# Mutating a minibinder against chorismate mutase

The target is chorismate mutase from an Acidobacteriota bacterium.

Target sequence: MKLEEWRNEIDSIDAEITRLVNHRAMIARQIGVLKAKAGLPTVDAEREEAVMKNVCSQNTGALKDEAVVRIFRRIIHESRQMQIESNRQMFKNGAEVGR

Starting binder: MEKEEILKILDRLDKRLDELFDRVFEKQQIQFKALDRLENKMDETDDEEYLKKLEEGYKEVDKILVDLSEIQANIVKGMQIVYKKKKELEEE

The two are predicted to dock like this:
């Protein structure tokens, strides 16, 4: 297989990873909205620990578990930041008393 | 107490809850910046003893974020109570 064919394969994989990460973030945002409306905390340590256990159990071994955990920690960090900012906008726009 | 006076008290409470919400949000942003700095330091080193200390710092920031999230949820509950009371009074 030529170097260019390997690069095209990586480009295809990167596109799918990008799509899946954004899709995960959109679902997490919807969950955050439901939690905010229910008065529940958006940050959930038990759920995040469960996510880490699950991704390690799915790990096929090309990356060490520690590397997979670091990747998902950053995905979760960005998703939490987006959720918190989205919830703030929701409460500023839709939680107005007098409207 | 008259309806209009109660509504003014509820408006003042809602404003105070909104201010508290924003104060918690500001502290959350400080913690996210701390996570960013910790992550950058983890990327810059292979020293396992230093990495262990950085991971301990990361866990401490996570604990603070958990606490801030719980405080903010309680503020939202308060906002919902105030909103319900205002709607009940306005519909009488």
């Amino acid at each position: 297989m030529k170097l260019e064919e390997w690069r095209n394969e990586i480009d295809s994989i990167d596109a799918e990873i990008t799509r899946l990460v954004n899709h995960r973030a959109m679902i997490a945002r919807q969950i955050g909205v439901l939690k905010a409306k229910a008065g529940l905390p958006t940050v959930d340590a038990e759920r995040e620990e469960a996510v880490m256990k699950n991704v390690c159990s799915q790990n096929t071994g090309a990356l060490k578990d520690e590397a997979v955990v670091r990747i998902f920690r950053r995905i979760i960090h960005e998703s939490r930041q987006m959720q918190i900012e989205s919830n703030r906008q929701m409460f500023k726009n839709g939680a107005e008393v007098g409207r | 107490m008259e309806k209009e006076e109660i509504l003014k008290i509820l408006d003042r409470l809602d404003k105070r809850l909104d201010e508290l919400f924003d104060r918690v949000f500001e502290k959350q942003q400080i913690q996210f910046k701390a996570l960013d700095r910790l992550e950058n330091k983890m990327d810059e080193t292979d020293d396992e003893e230093y990495l262990k200390k950085l991971e301990e710092g990361y866990k401490e920031v996570d604990k603070i974020l958990v606490d801030l999230s719980e405080i903010q949820a309680n503020i939202v509950k308060g906002m919902q109570i105030v909103y319900k009371k205002k709607k009940e009074l306005e519909e009488e």

All structures and effects described here are predictions from a structural model and have not been verified by experiment.

## 1. E70Q

Binder E70, on helix 2, rests against target P41. Swapping in E70Q is predicted to leave binding equally good. The glutamine only grazes P41, suggesting that neither the charge nor close contact matters much here. The starting binder remains the working design.

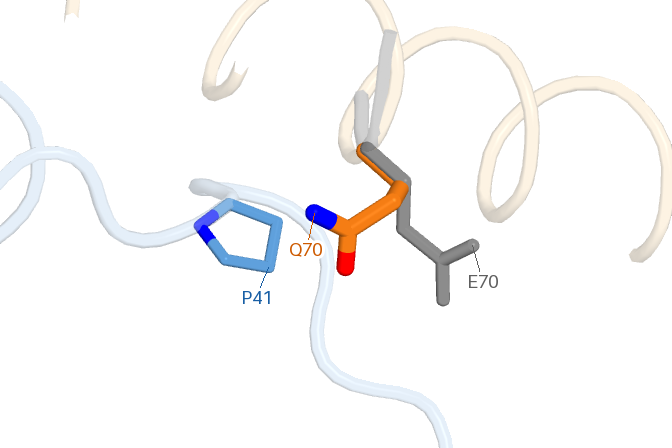
E70Q beside target P41, with the old side chain in gray, the new one in orange and target residues in blue. The close-ups each come from a single predicted structure, whose polar contacts are dashed; some don't hold up in repeat predictions, and the text doesn't count them.

## 2. Q28H

Binder Q28, on helix 1, lies against target I84. The Q28H mutant keeps the predicted binding strength of the working design. Histidine covers the same isoleucine, while binder F32 trades packing on target H77 for a backbone hydrogen bond. Q28 stays.

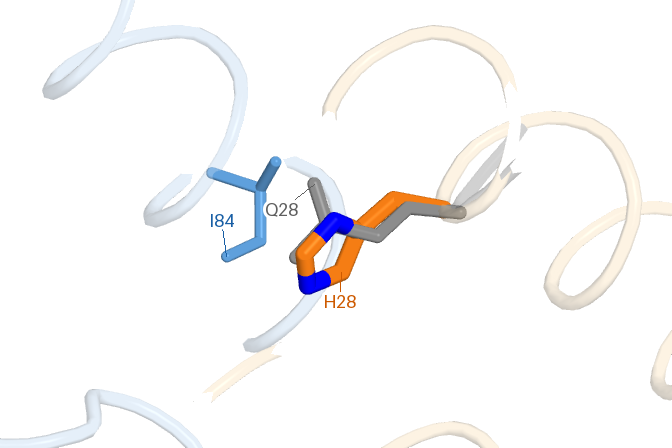
Q28H with target I84.

## 3. D36R

Binder D36, on helix 1, sits near the like charge of target E78. Predicted outcome of D36R: the complex is about as stable as before. Arginine removes that pairing and hydrogen-bonds to target Q81, so the repulsion is probably mild. D36 stays.

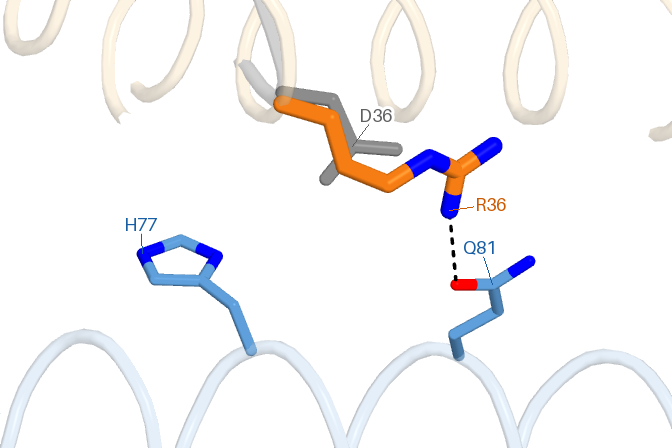
D36R with target H77 and Q81.

## 4. E39D

Binder E39, on helix 1, meets target R74 through packing, a salt bridge and a backbone hydrogen bond, and also hydrogen-bonds to target H77. With E39D, the binder is expected to bind equally well. The shorter acid keeps the packing and salt bridge but loses the hydrogen bonds. Binder D36 now bonds to H77, perhaps compensating. E39 stays.

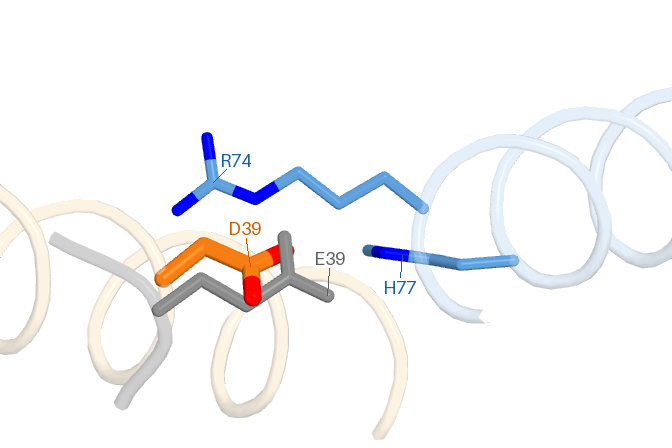
E39D with target R74 and H77.

## 5. Y83W

Binder Y83, on helix 2, has no consistent contact with the target. The modelled interaction of the Y83W mutant gains strength over the working design. Tryptophan lies against target F91, V97 and R99, its larger ring system probably covering surface that tyrosine cannot. Y83W enters the working design.

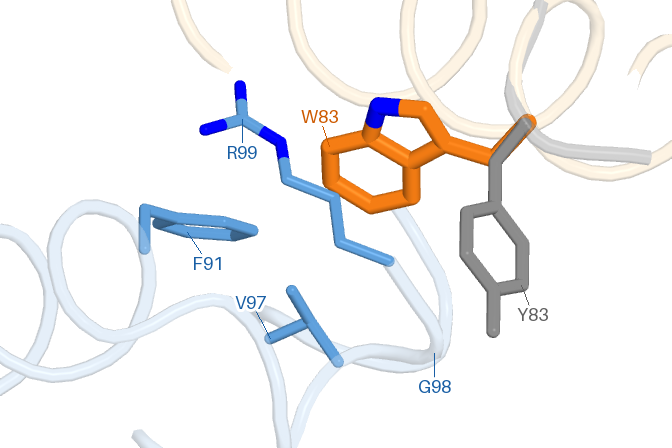
Y83W with target F91, V97, G98 and R99.

## 6. K77R

Binder K77, on helix 2, leans on target G39, in a loop. Predicted outcome of K77R: no real change in stability. Arginine keeps the contact and adds a hydrogen bond to the G39 backbone, which may be too exposed to contribute much. K77 stays.

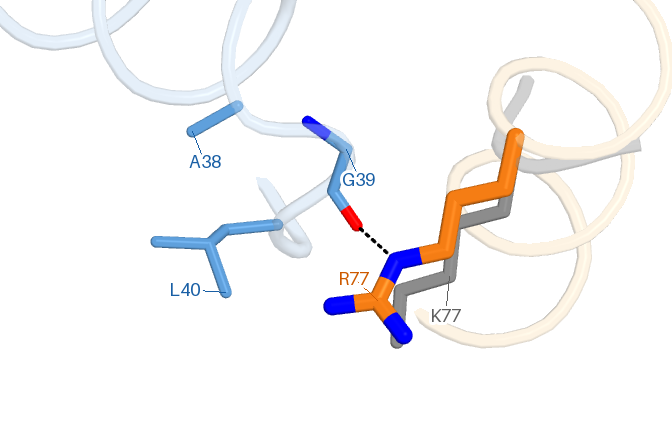
K77R with target A38, G39 and L40.

## 7. L65I

Binder L65, on helix 2, only brushes target V43 and R80. Swapping in L65I is predicted to give a far weaker binder. The model cannot place the mutant reliably, and such light contacts do not explain the loss. Isoleucine branches close to the backbone and may disturb the helix or the binder's own packing. L65 stays.

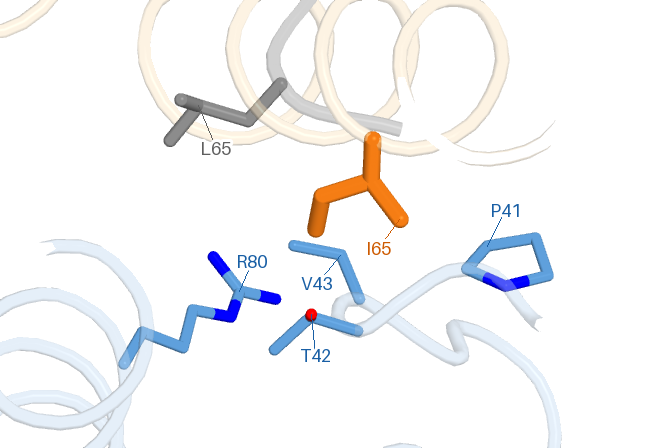
L65I laid onto the working design's pose, with target P41, T42, V43 and R80.

## 8. F32L

Binder F32, on helix 1, nestles among target H77, R80, Q81 and I84. The F32L mutant gains predicted strength over the working design. Leucine retains H77, Q81 and I84, while binder D36 settles against H77 and binder E39 loses its hydrogen bond there. The smaller side chain may let the helices fit together more comfortably. F32L joins Y83W in the working design.

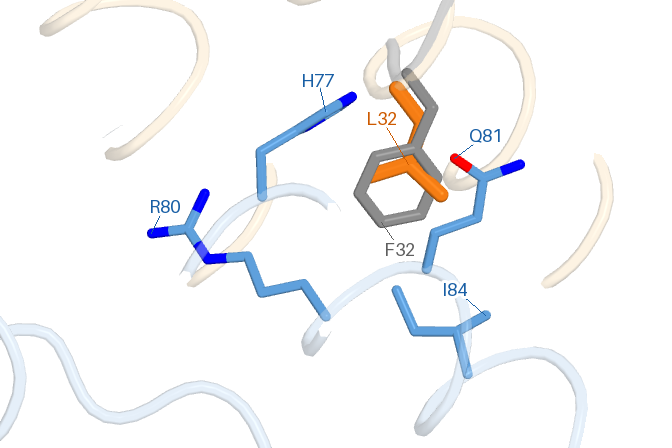
F32L with target H77, R80, Q81 and I84.

## 9. F21S

Binder F21, on helix 1, presses against target R88 and F91. Predicted outcome of F21S: a less stable complex. Serine hardly reaches F91, binder W83 shifts from target V97 toward G98, and binder D36 leaves target H77. A new contact between binder M79 and target R99 apparently cannot replace the ring's broad nonpolar surface. F21 stays.

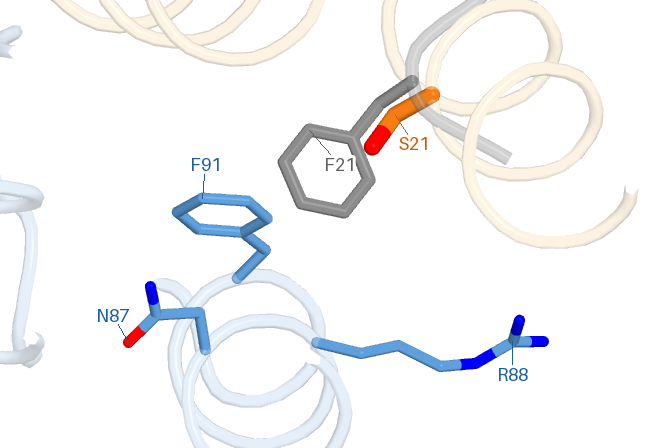
F21S with target N87, R88 and F91.

## 10. W83F

Binder W83 covers target F91, V97 and R99. Swapping in W83F is expected to weaken binding greatly. No reliable bound arrangement emerges. Together with the tyrosine result, this suggests that a single ring is too small for the patch, though it does not explain why the drop is so steep. W83 stays.

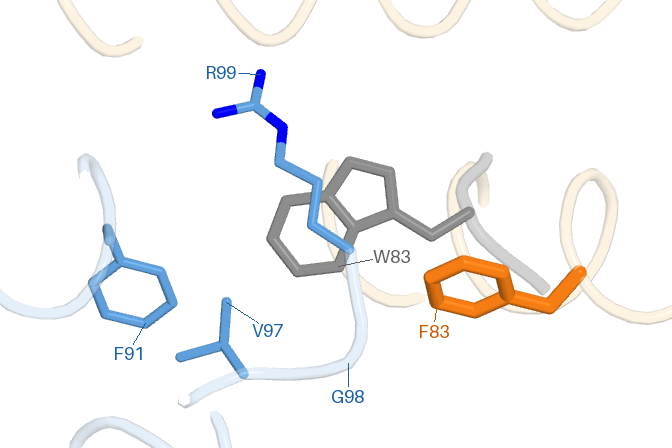
W83F laid onto the working design's pose, with target F91, V97, G98 and R99.

## 11. D36L

Binder D36 now touches and hydrogen-bonds to target H77, still near target E78. The modelled interaction of the D36L mutant loses strength against the working design. Leucine only skims target R74 and H77. Binder L35 also loses H77, and binder K87 loses a hydrogen bond to the target G98 backbone. Since arginine is tolerated in mutant 3, this site probably prefers a polar side chain of either charge. D36 stays.

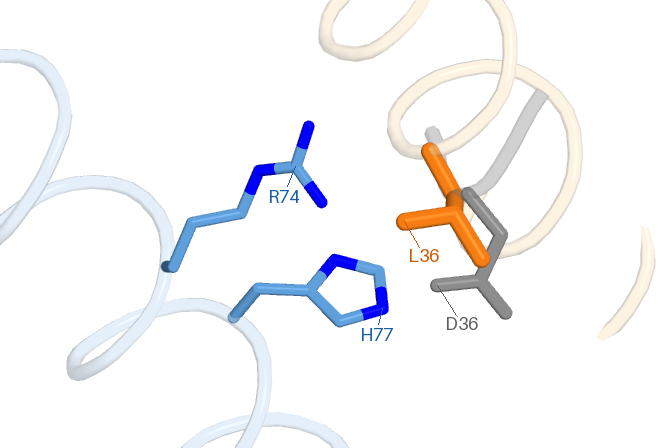
D36L with target R74 and H77.

## 12. K77R

Binder K77 still rests on target G39, now in a design carrying F32L/Y83W. Predicted outcome of K77R: stability is essentially unchanged. Arginine again packs on G39 and bonds to its backbone, so either long, basic side chain seems adequate. K77 stays.

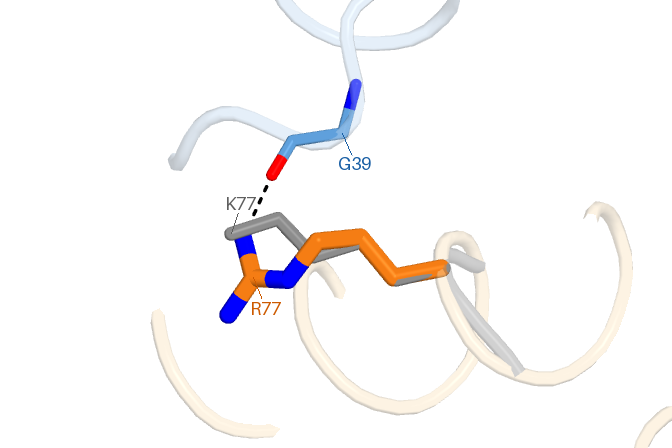
K77R with target G39.

## 13. D43E

Binder D43, on helix 1, forms a salt bridge with target R74. Swapping in D43E should, by the model, leave an equally good binder. Glutamate makes no lasting target contact, which suggests that this salt bridge is dispensable. D43 stays.

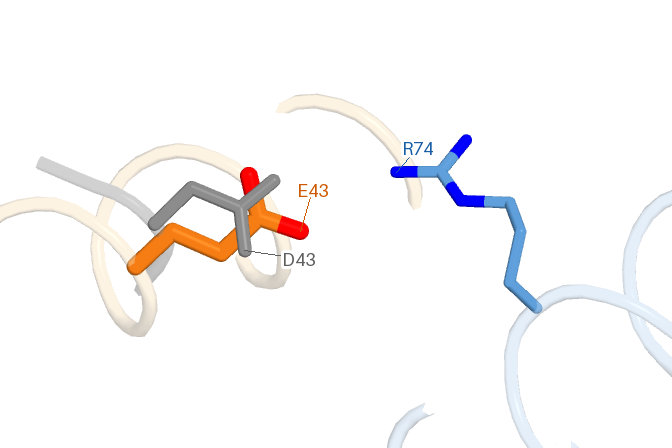
D43E with target R74.

## 14. A73M

Binder A73, on helix 2, sits against target L40 and P41. The A73M mutant keeps the predicted strength of the working design. Methionine reaches target A36, G39 and F91 instead, binder M79 picks up target V97, and contacts around target H77 rearrange. The gains and losses appear to cancel. A73 stays.

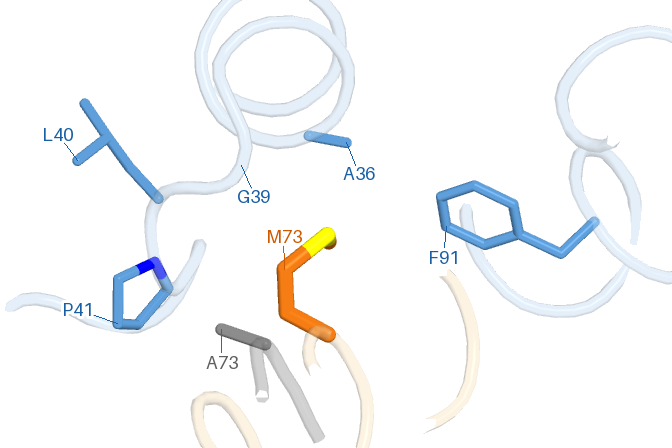
A73M with target A36, G39, L40, P41 and F91.

## 15. L35M

Binder L35, on helix 1, touches target H77. Predicted outcome of L35M: the complex is about equally stable. Methionine takes over the contact, probably as an equivalent nonpolar partner, and binder D36 lets go of H77 at no evident cost. L35 stays.

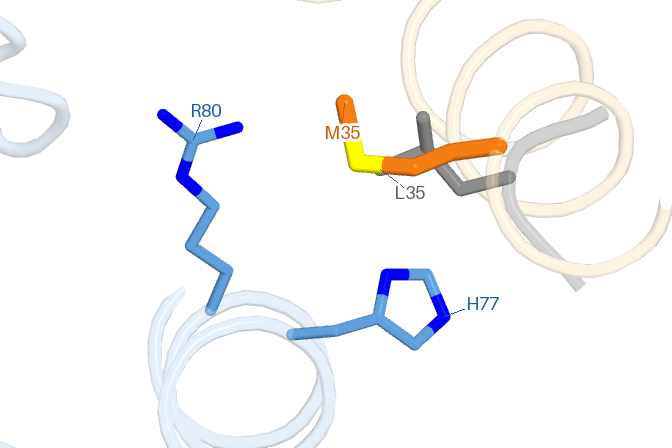
L35M with target H77 and R80.

## 16. V76A

Binder V76, on helix 2, lies against target F91. Swapping in V76A is predicted to leave a much weaker binder. The mutant's position on the target becomes uncertain. Removing valine's methyl groups plausibly opens a gap beside F91, which binder F21 and W83 also contact. V76 stays.

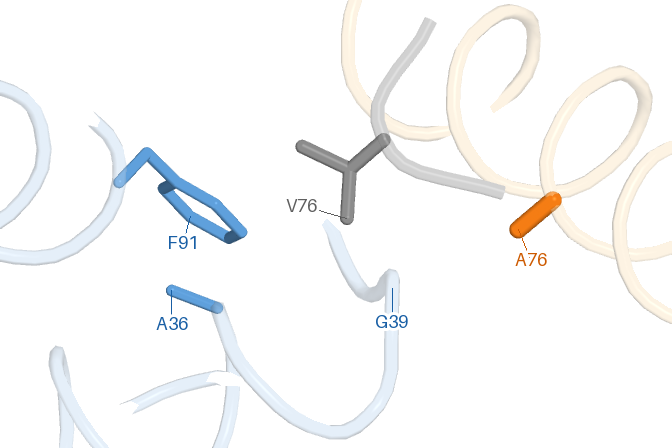
V76A laid onto the working design's pose, with target A36, G39 and F91.

## 17. E39I

Binder E39 now lies along target R74 and forms a salt bridge with it. The modelled interaction of the E39I mutant gains strength over the working design. Isoleucine contacts target R73, R74 and H77, and binder M42 gains R73, although binder L35 loses H77 and binder D36 loses its hydrogen bond there. Arginine has a nonpolar stem, and covering those stems and the histidine ring seems worth more than the charge pair either acid offers. E39I enters the working design.

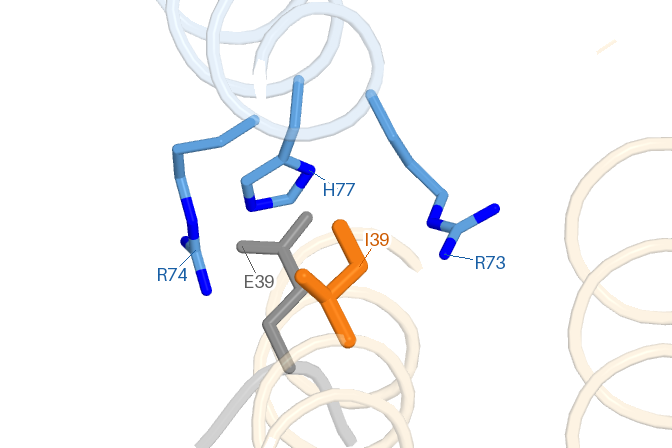
E39I with target R73, R74 and H77.

## 18. Q28M

Binder Q28 still lies against target I84. Predicted outcome of Q28M: no appreciable change in stability. Methionine touches the same residue. Binder L65 gains target V43, while binder L32 loses target R80 and binder S69 loses packing on target P41. As with histidine, the position seems indifferent to which side chain covers I84. Q28 stays.

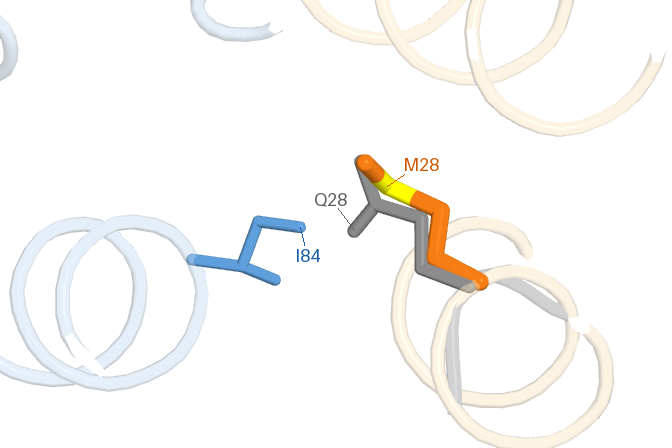
Q28M with target I84.

## What the target wants from a binder

The best design carries F32L/E39I/Y83W. It is predicted to bind far better than the starting binder, with a confidently modelled interface.

Final binder: MEKEEILKILDRLDKRLDELFDRVFEKQQIQLKALDRLINKMDETDDEEYLKKLEEGYKEVDKILVDLSEIQANIVKGMQIVWKKKKELEEE

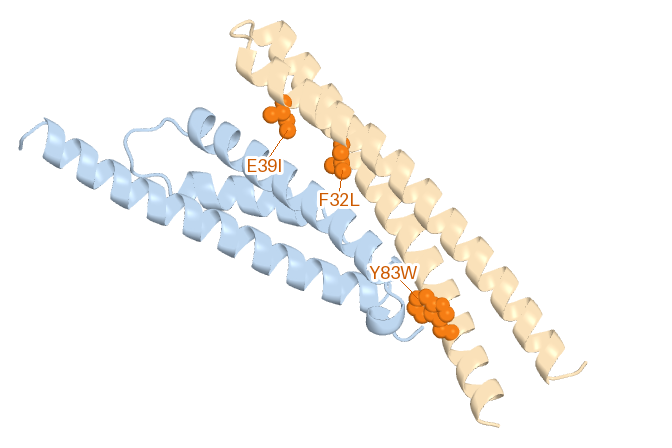
The final complex, with the target in pale blue, the binder in pale orange and side chains that differ from the start as orange spheres.

The predictions favor generous nonpolar packing around target F91. On the binder, that means an aromatic ring at 21, valine rather than alanine at 76, and tryptophan at 83 to reach target V97 and R99 as well.

Along the target helix from R73 to I84, they favor medium-sized aliphatic side chains, with leucine at binder position 32 and isoleucine at 39. Between these, position 36 does better with a polar residue. Binder positions 28, 35, 43, 70, 73 and 77 accept the substitutions tried without predicted benefit.

Other binder contacts persist but are untested. F25 lies against target I84, E85 and R88, and S69 hydrogen-bonds to the backbone of target T42 and V43, as Q80 does to that of target K37. D18, D22 and D62 form salt bridges among target K92, R88 and R80.

The predictions argue against shrinking binder residues 21, 76 or 83, placing leucine at 36, or replacing L65 with isoleucine, however little it touches the target. Added hydrogen bonds alone bring no computed gain, and the improvements appear to come from better-fitting nonpolar surface.